Minibinder mutations against bacterial mannose-6-phosphate isomerase

The target was a bacterial mannose-6-phosphate isomerase.

Target sequence: MLVRDEERSQPVERESFRGGEGKIYVSYFLNEERDEPGALRVMRITIPPGSSIGYHQHVGEEEVYLILKGRGEVNDNGEISEVKSGDMVLTRSGFYHGIRNIGDEPLELFAMVSKV

Starting binder: SLSMKRAIRRFIRFLLRRIRRYLRENADDDDEAGREFRRAARRQRRALRRVLRRVRQVDDDDDNDDLYERFFFEAMAIFMEFRRIMRATRAARR

A model of the two together, with the target as the first chain:
Amino acid sequence: MLVRDEERSQPVERESFRGGEGKIYVSYFLNEERDEPGALRVMRITIPPGSSIGYHQHVGEEEVYLILKGRGEVNDNGEISEVKSGDMVLTRSGFYHGIRNIGDEPLELFAMVSKV
Amino acid sequence: SLSMKRAIRRFIRFLLRRIRRYLRENADDDDEAGREFRRAARRQRRALRRVLRRVRQVDDDDDNDDLYERFFFEAMAIFMEFRRIMRATRAARR
Repeated sequence: MLVRDEERSQPVERESFRGGEGKIYVSYFLNEERDEPGALRVMRITIPPGSSIGYHQHVGEEEVYLILKGRGEVNDNGEISEVKSGDMVLTRSGFYHGIRNIGDEPLELFAMVSKV
Repeated sequence: SLSMKRAIRRFIRFLLRRIRRYLRENADDDDEAGREFRRAARRQRRALRRVLRRVRQVDDDDDNDDLYERFFFEAMAIFMEFRRIMRATRAARR
């Protein structure tokens, strides 16, 4: 099911998401709750300055981050890298990641989670 | 913006790789249903390629972030139809 941009859900606040710091805001283009291969969640995520998505593992799913705006710090299985608009981060099943806003403006990204 | 343009191009290429993987993994399914599923998947690949071409043609000096967001939307719609094809393929294999 596709949700058009004007029909995107209102942002939902998540505090300490995945053990991270502060609050983040998630709005869904698609949120399939079925636990089966191919189930998909597509989101726009806003991470305020100082906030983060905590370091966590994906199991039975993979996730893509597409960085839209701002400056982030990605922990990719222990490798720390700075990311900015235009960068893409892929985390495959069995692997870990986290991301922190290290800038002064909101860090915005699309996230797509696909069950495998 | 140029950064948004790069982001959407990378996303579309990621989706295209998923379709190409499907086509490789199902290449040997020679019955009529398998051929129809691959034909449908190739249609989605062509649609995504068309979106990619349109993205590349956007003027880099304009503020076109709303347009790039529409391209994300369009790419996702195409990928959703491809996901329907993947599910139908899996169901037919049962």

All structures and changes in binding described here were computational predictions, and none was checked by experiment.

The first candidate carried F14D in binder helix 1, where F14 had rested against target V64. The mutation was predicted to be deleterious. No reliable binding pose emerged, plausibly because a short, charged side chain suited this hydrophobic spot poorly.

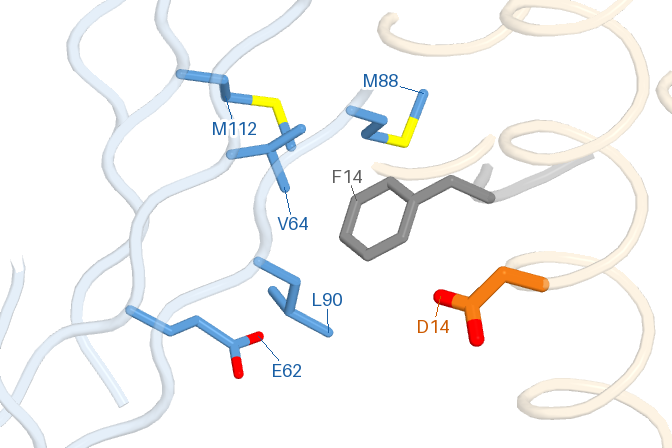
F14D near target E62, V64 and M88, with the old side chain gray, the new one orange and target residues blue. Each close-up shows one of several predicted models, with close polar atoms joined by dashes; the text counts only contacts that most of the models share.

In R6S/A7Y/R83V, R6 had lacked a steady partner, A7 had touched target G86, and R83 in helix 3 had formed a salt bridge to target E32 while contacting G38, A39 and L40. The set was predicted to be deleterious, and the binder could not be placed with confidence. Tyrosine may have been too bulky for the space alanine occupied, but its effect was not isolated.

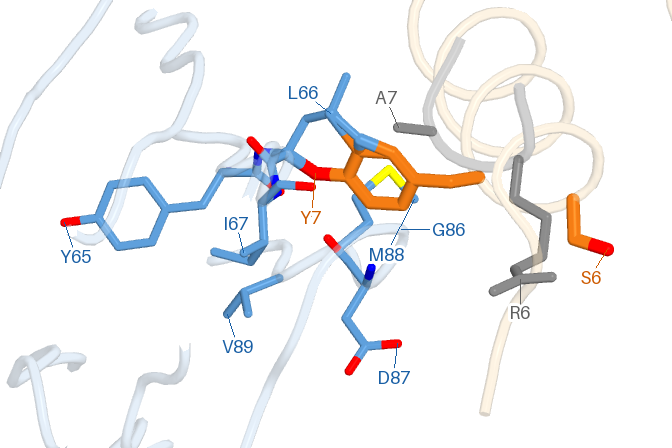
A7Y and R6S near target L66, G86 and D87.

R10Q changed a helix 1 arginine that only grazed target G86, D87 and M88. It was predicted to be neutral and was not kept. Q10 remained peripheral, while binder R6 and R87 gained salt bridges to target D87 and E36, respectively. The charge at position 10 appeared dispensable.

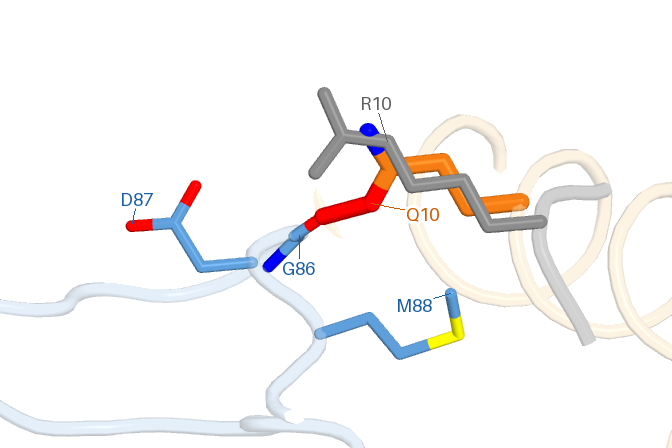
R10Q beside target G86, D87 and M88.

F14L/E69D/F73Y altered the ring on target V64 and two helix 3 residues: E69, paired with target R44, and F73, which lay against target R4, D5 and F29. The prediction was deleterious. With no dependable pose, the contacts could not explain why these fairly conservative changes were poorly tolerated together.

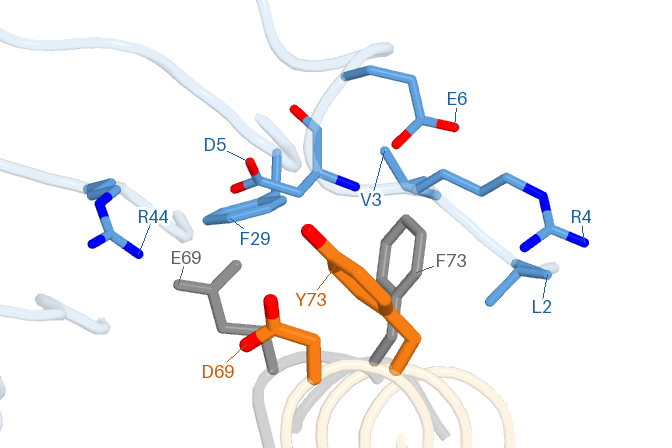
F73Y and E69D near target R4, D5, F29 and R44.

R83F/R87V replaced two helix 3 arginines, the first bridged to target E32 and the second near the like charge of target R34. The pair was predicted to be deleterious and gave no trustworthy pose. Two hydrophobic side chains may have been a poor match for this charged stretch of the target.

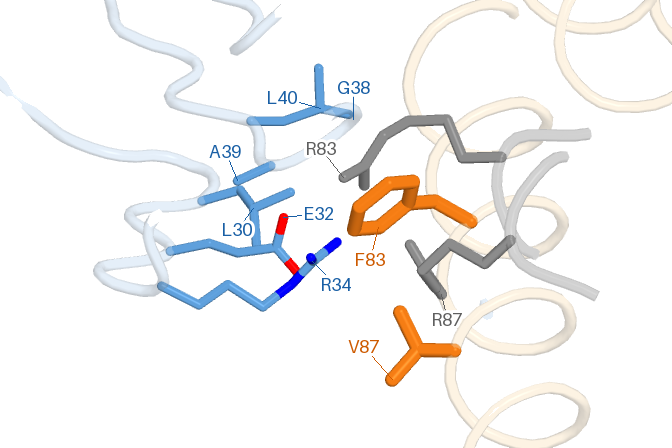
R83F and R87V near target E32, R34 and L40.

F14Y/A77G added a hydroxyl to the ring on target V64 and trimmed a helix 3 alanine that brushed target L2. It was predicted to be strongly beneficial and replaced the starting binder as the running best. Y14 hydrogen-bonded to target E62 and packed against V64, M88, L90 and M112, while binder R18 traded its salt bridge to target E62 for a hydrogen bond to S114. Tyrosine probably suited a hydrophobic patch edged by a carboxylate, although A77G may also have contributed.

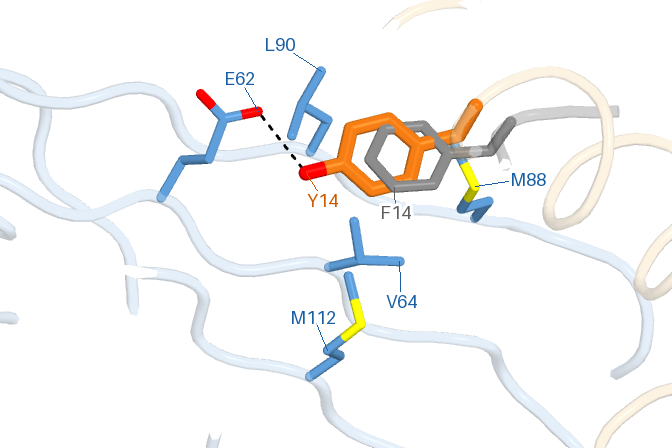
F14Y among target E62, V64, M88, L90 and M112.

Before A7Q/R18K/R84K, A7 had sat against target L66 and G86, R18 had bonded to target S114, and R84 had made no lasting contact. The combination was predicted to be strongly deleterious. Q7 lay on target G86, D87 and M88, away from L66, whereas K18 kept the bond to target S114 and added a salt bridge to E62. Crowding at position 7 was a possible cause, though the contacts did not settle it.

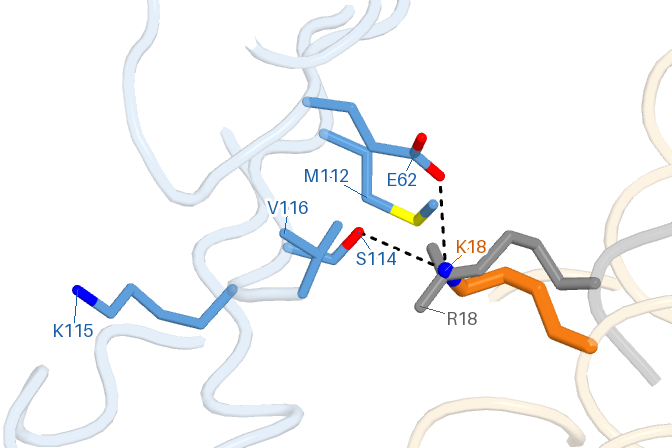
R18K near target E62, S114 and K115.

R21Y/F79A removed a helix 1 arginine that paired with target E62 close to R92, and a helix 3 ring that covered target L40 and M112. This candidate was predicted to be neutral and was set aside. Y21 had no stable partner and A79 scarcely reached target L40. Binder R18 regained its salt bridge to target E62, which may have offset the losses.

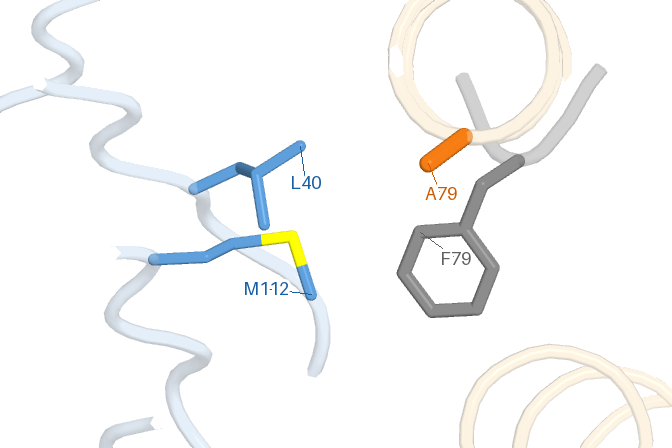
F79A beside target L40 and M112.

F11L shrank a helix 1 residue resting on target M112. The predicted effect was neutral, leaving the running best unchanged. L11 made only glancing contact with target V64 and M88, suggesting that an aromatic ring was not essential here.

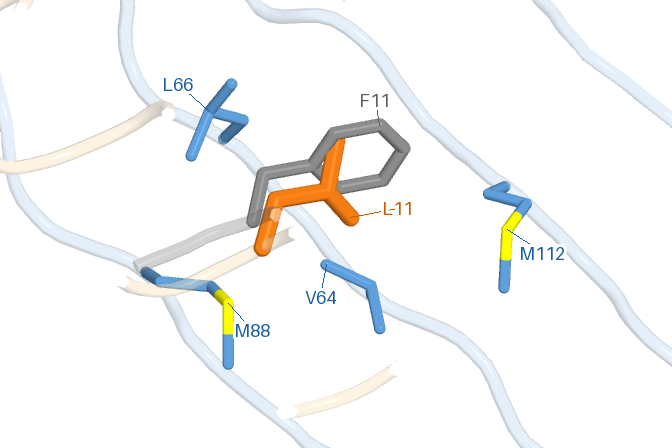
F11L near target V64, M88 and M112.

S3A/M4Q/M80D changed S3, hydrogen-bonded to target S85, and two methionines, M4 on target L68 and M80 on target L30. Together they were predicted to be deleterious. A3 still touched target S85 but without the bond, Q4 only skimmed target L68, and D80 sat near the negative charge of target E32. Looser packing and charge repulsion could each have played a part.

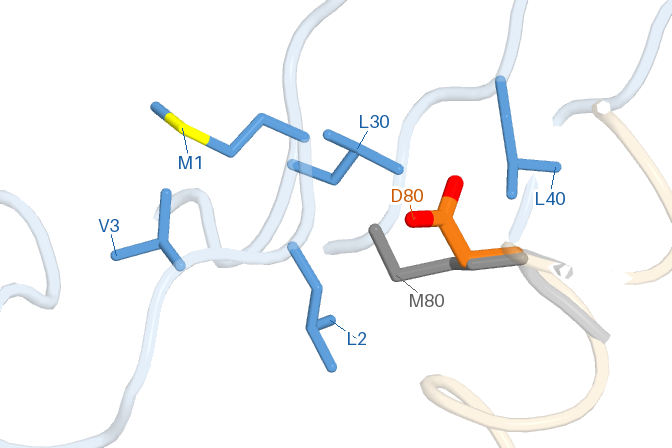
M80D near target M1, L30 and L40.

In Q57A/M80A/R83V, Q57 in helix 2 had no regular target contact, M80 had leaned on target L30, and R83 had paired with target E32 and packed against G38 and L40. The set was predicted to be beneficial and became the running best. A80 and V83 touched the target only lightly, but binder M76 gained target L40 and binder R18 bonded to the backbone of target K115. Smaller nonpolar side chains may have let helix 3 settle more comfortably, though no single mutation could be credited.

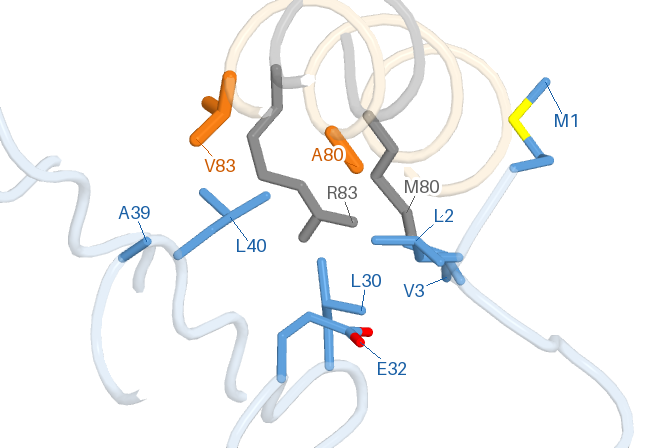
R83V and M80A near target L30, E32, A39 and L40.

Y14L/F73V replaced the tyrosine spanning target E62 and its hydrophobic neighbors, along with the phenylalanine on target V3, F29 and F110. The result was predicted to be strongly deleterious. The binder shifted, leaving L14 on target M88 alone and V73 on target R4, D5 and F29. Losing both rings probably loosened the seating of both interface helices.

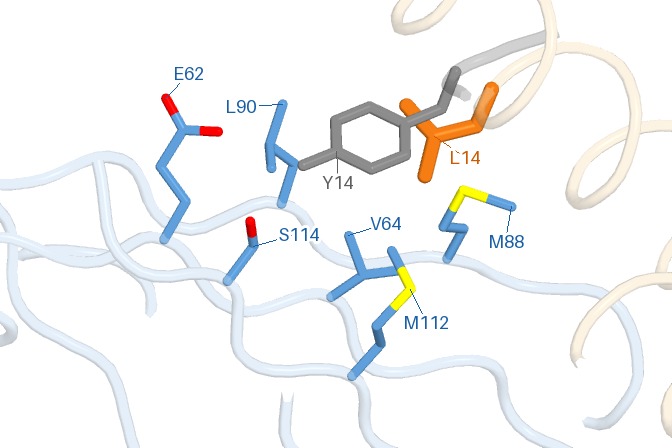
Y14L among target E62, V64, M88 and L90.

A7Q/R87Q changed the alanine on target L66 and G86 and an arginine that touched target A39 and paired with E36, near the like charge of K115. It was predicted to be deleterious. Q7 kept the same neighbors, but binder M4 lost target L68, and Q87 retained only target A39. Either added bulk at position 7 or the missing salt bridge could have been responsible.

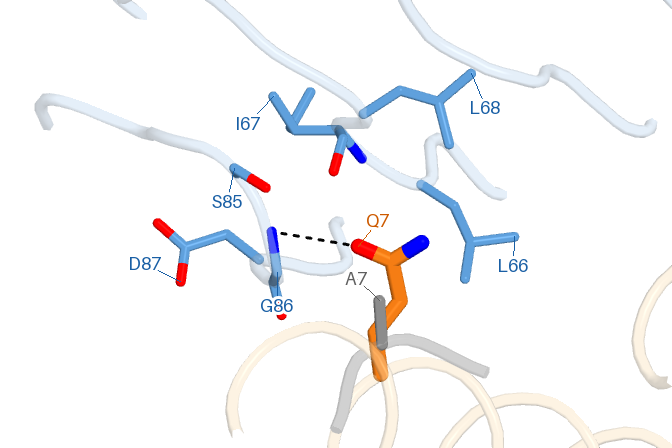
A7Q near target L66, L68 and G86.

R21L/E69Y/F72I involved R21 near target R92, E69 bridging to target R44 and touching F110, and F72 on target V42, L66 and F110. The predicted outcome was deleterious. L21 found no steady partner, Y69 lay on target L68 without the salt bridge, and I72 no longer reached target V42. The two helix 3 changes seemed the likelier causes, since losing R21 had been tolerated earlier.

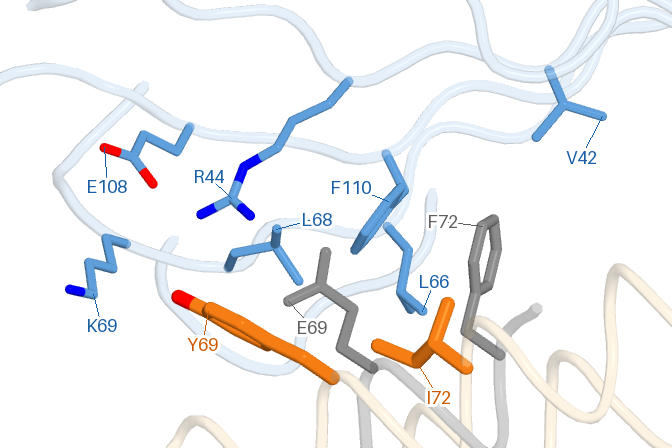
F72I and E69Y near target V42, R44, L66 and F110.

M76V shortened a helix 3 side chain lying across target L40, V42 and M112. The mutation was predicted to be beneficial and joined the running best. V76 kept only target V42, and binder Y14 lost target M112, so the contacts did not explain the gain. A compact residue may simply have fitted with less strain than flexible methionine.

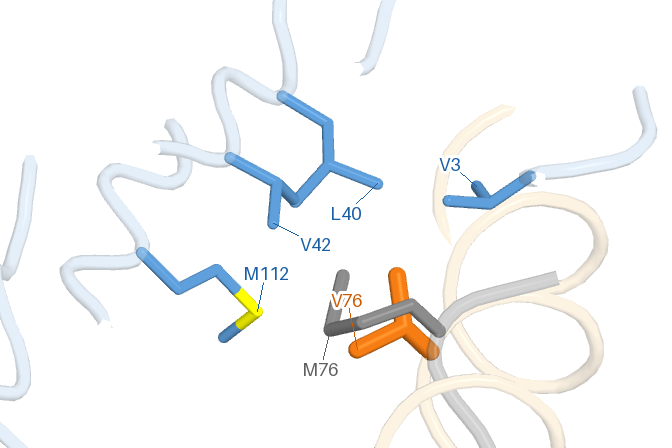
M76V near target L40, V42 and M112.

Y14L, on its own, replaced the tyrosine bonded to target E62 and nestled against V64, M88 and L90. It was predicted to be strongly deleterious. L14 held on to target L90 only. This isolated change suggested that the ring's reach and its hydrogen bond together anchored helix 1.

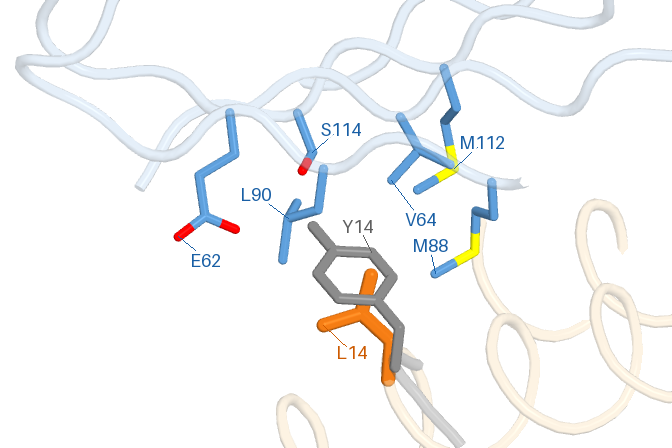
Y14L near target E62, V64, M88 and L90.

For M4I/F72V/F79I, the old side chains had met target L68 (M4), target V42, L66 and F110 (F72), and target L40 and M112 (F79). The candidate was predicted to be deleterious. I4 and I79 made only faint contacts, V72 kept just target F110, and binder R18 and R21 lost salt bridges to target E62. The shorter, branched side chains probably could not span the same surface.

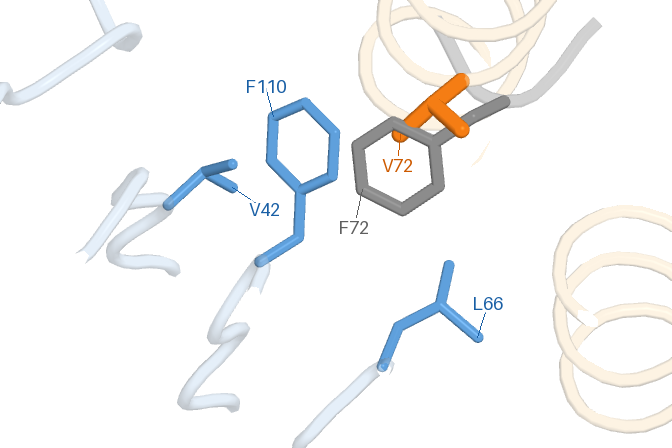
F72V beside target V42, L66 and F110.

R21Q/F72Y/E81K changed the arginine between target E62 and R92, the ring on target V42, L66 and F110, and a helix 3 glutamate that grazed target M1. It was predicted to be neutral and was not carried forward. Q21 and K81 had no persistent contacts, while Y72 stayed on target L66 and F110. Keeping an aromatic ring at position 72 appeared to be enough.

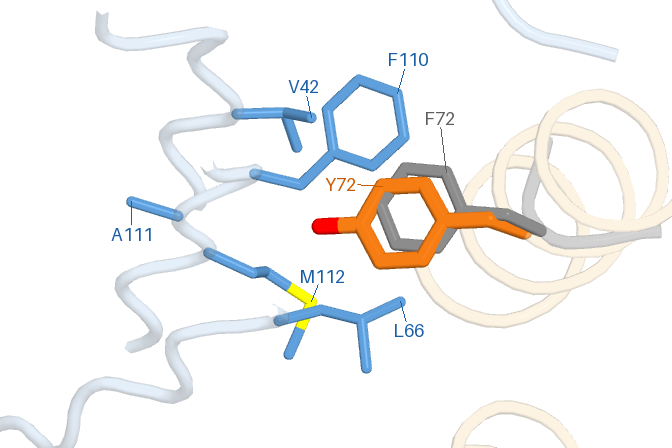
F72Y beside target V42, L66 and F110.

The best design overall carried F14Y/Q57A/M76V/A77G/M80A/R83V, a set predicted to be strongly beneficial relative to the starting binder, with a confidently modelled interface.

Final binder: SLSMKRAIRRFIRYLLRRIRRYLRENADDDDEAGREFRRAARRQRRALRRVLRRVRAVDDDDDNDDLYERFFFEAVGIFAEFVRIMRATRAARR

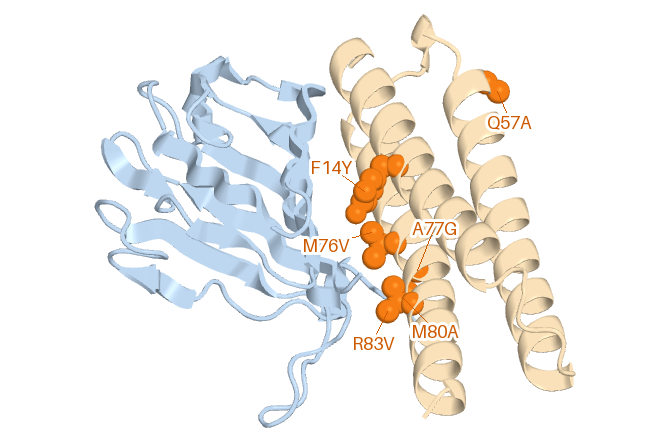
The final complex, with the target pale blue, the binder pale orange and side chains that differ from the start as orange spheres.

The predictions favored a binder whose helices 1 and 3 covered the target's hydrophobic strands, with polar partners for the charges around them. The clearest preference was tyrosine at binder position 14, packing on target V64, M88 and L90 while bonding to E62; leucine and aspartate were each disfavored there. Along helix 3, the predictions favored valine over methionine at 76 and, as part of a combined change, small nonpolar residues at 80 and 83.

Less directly, combined mutations supported keeping binder M4 on target L68, a small residue at 7, E69 opposite target R44, aromatic rings at 72 and 73 around target F110, and arginines at 18 and 87. Binder positions 10, 11, 21 and 79 each tolerated at least one substitution. The changes to avoid, going by the predictions, were added bulk at 7, a negative charge at 80 near target E32, and replacing the rings at 14, 72 or 73 with smaller aliphatic side chains.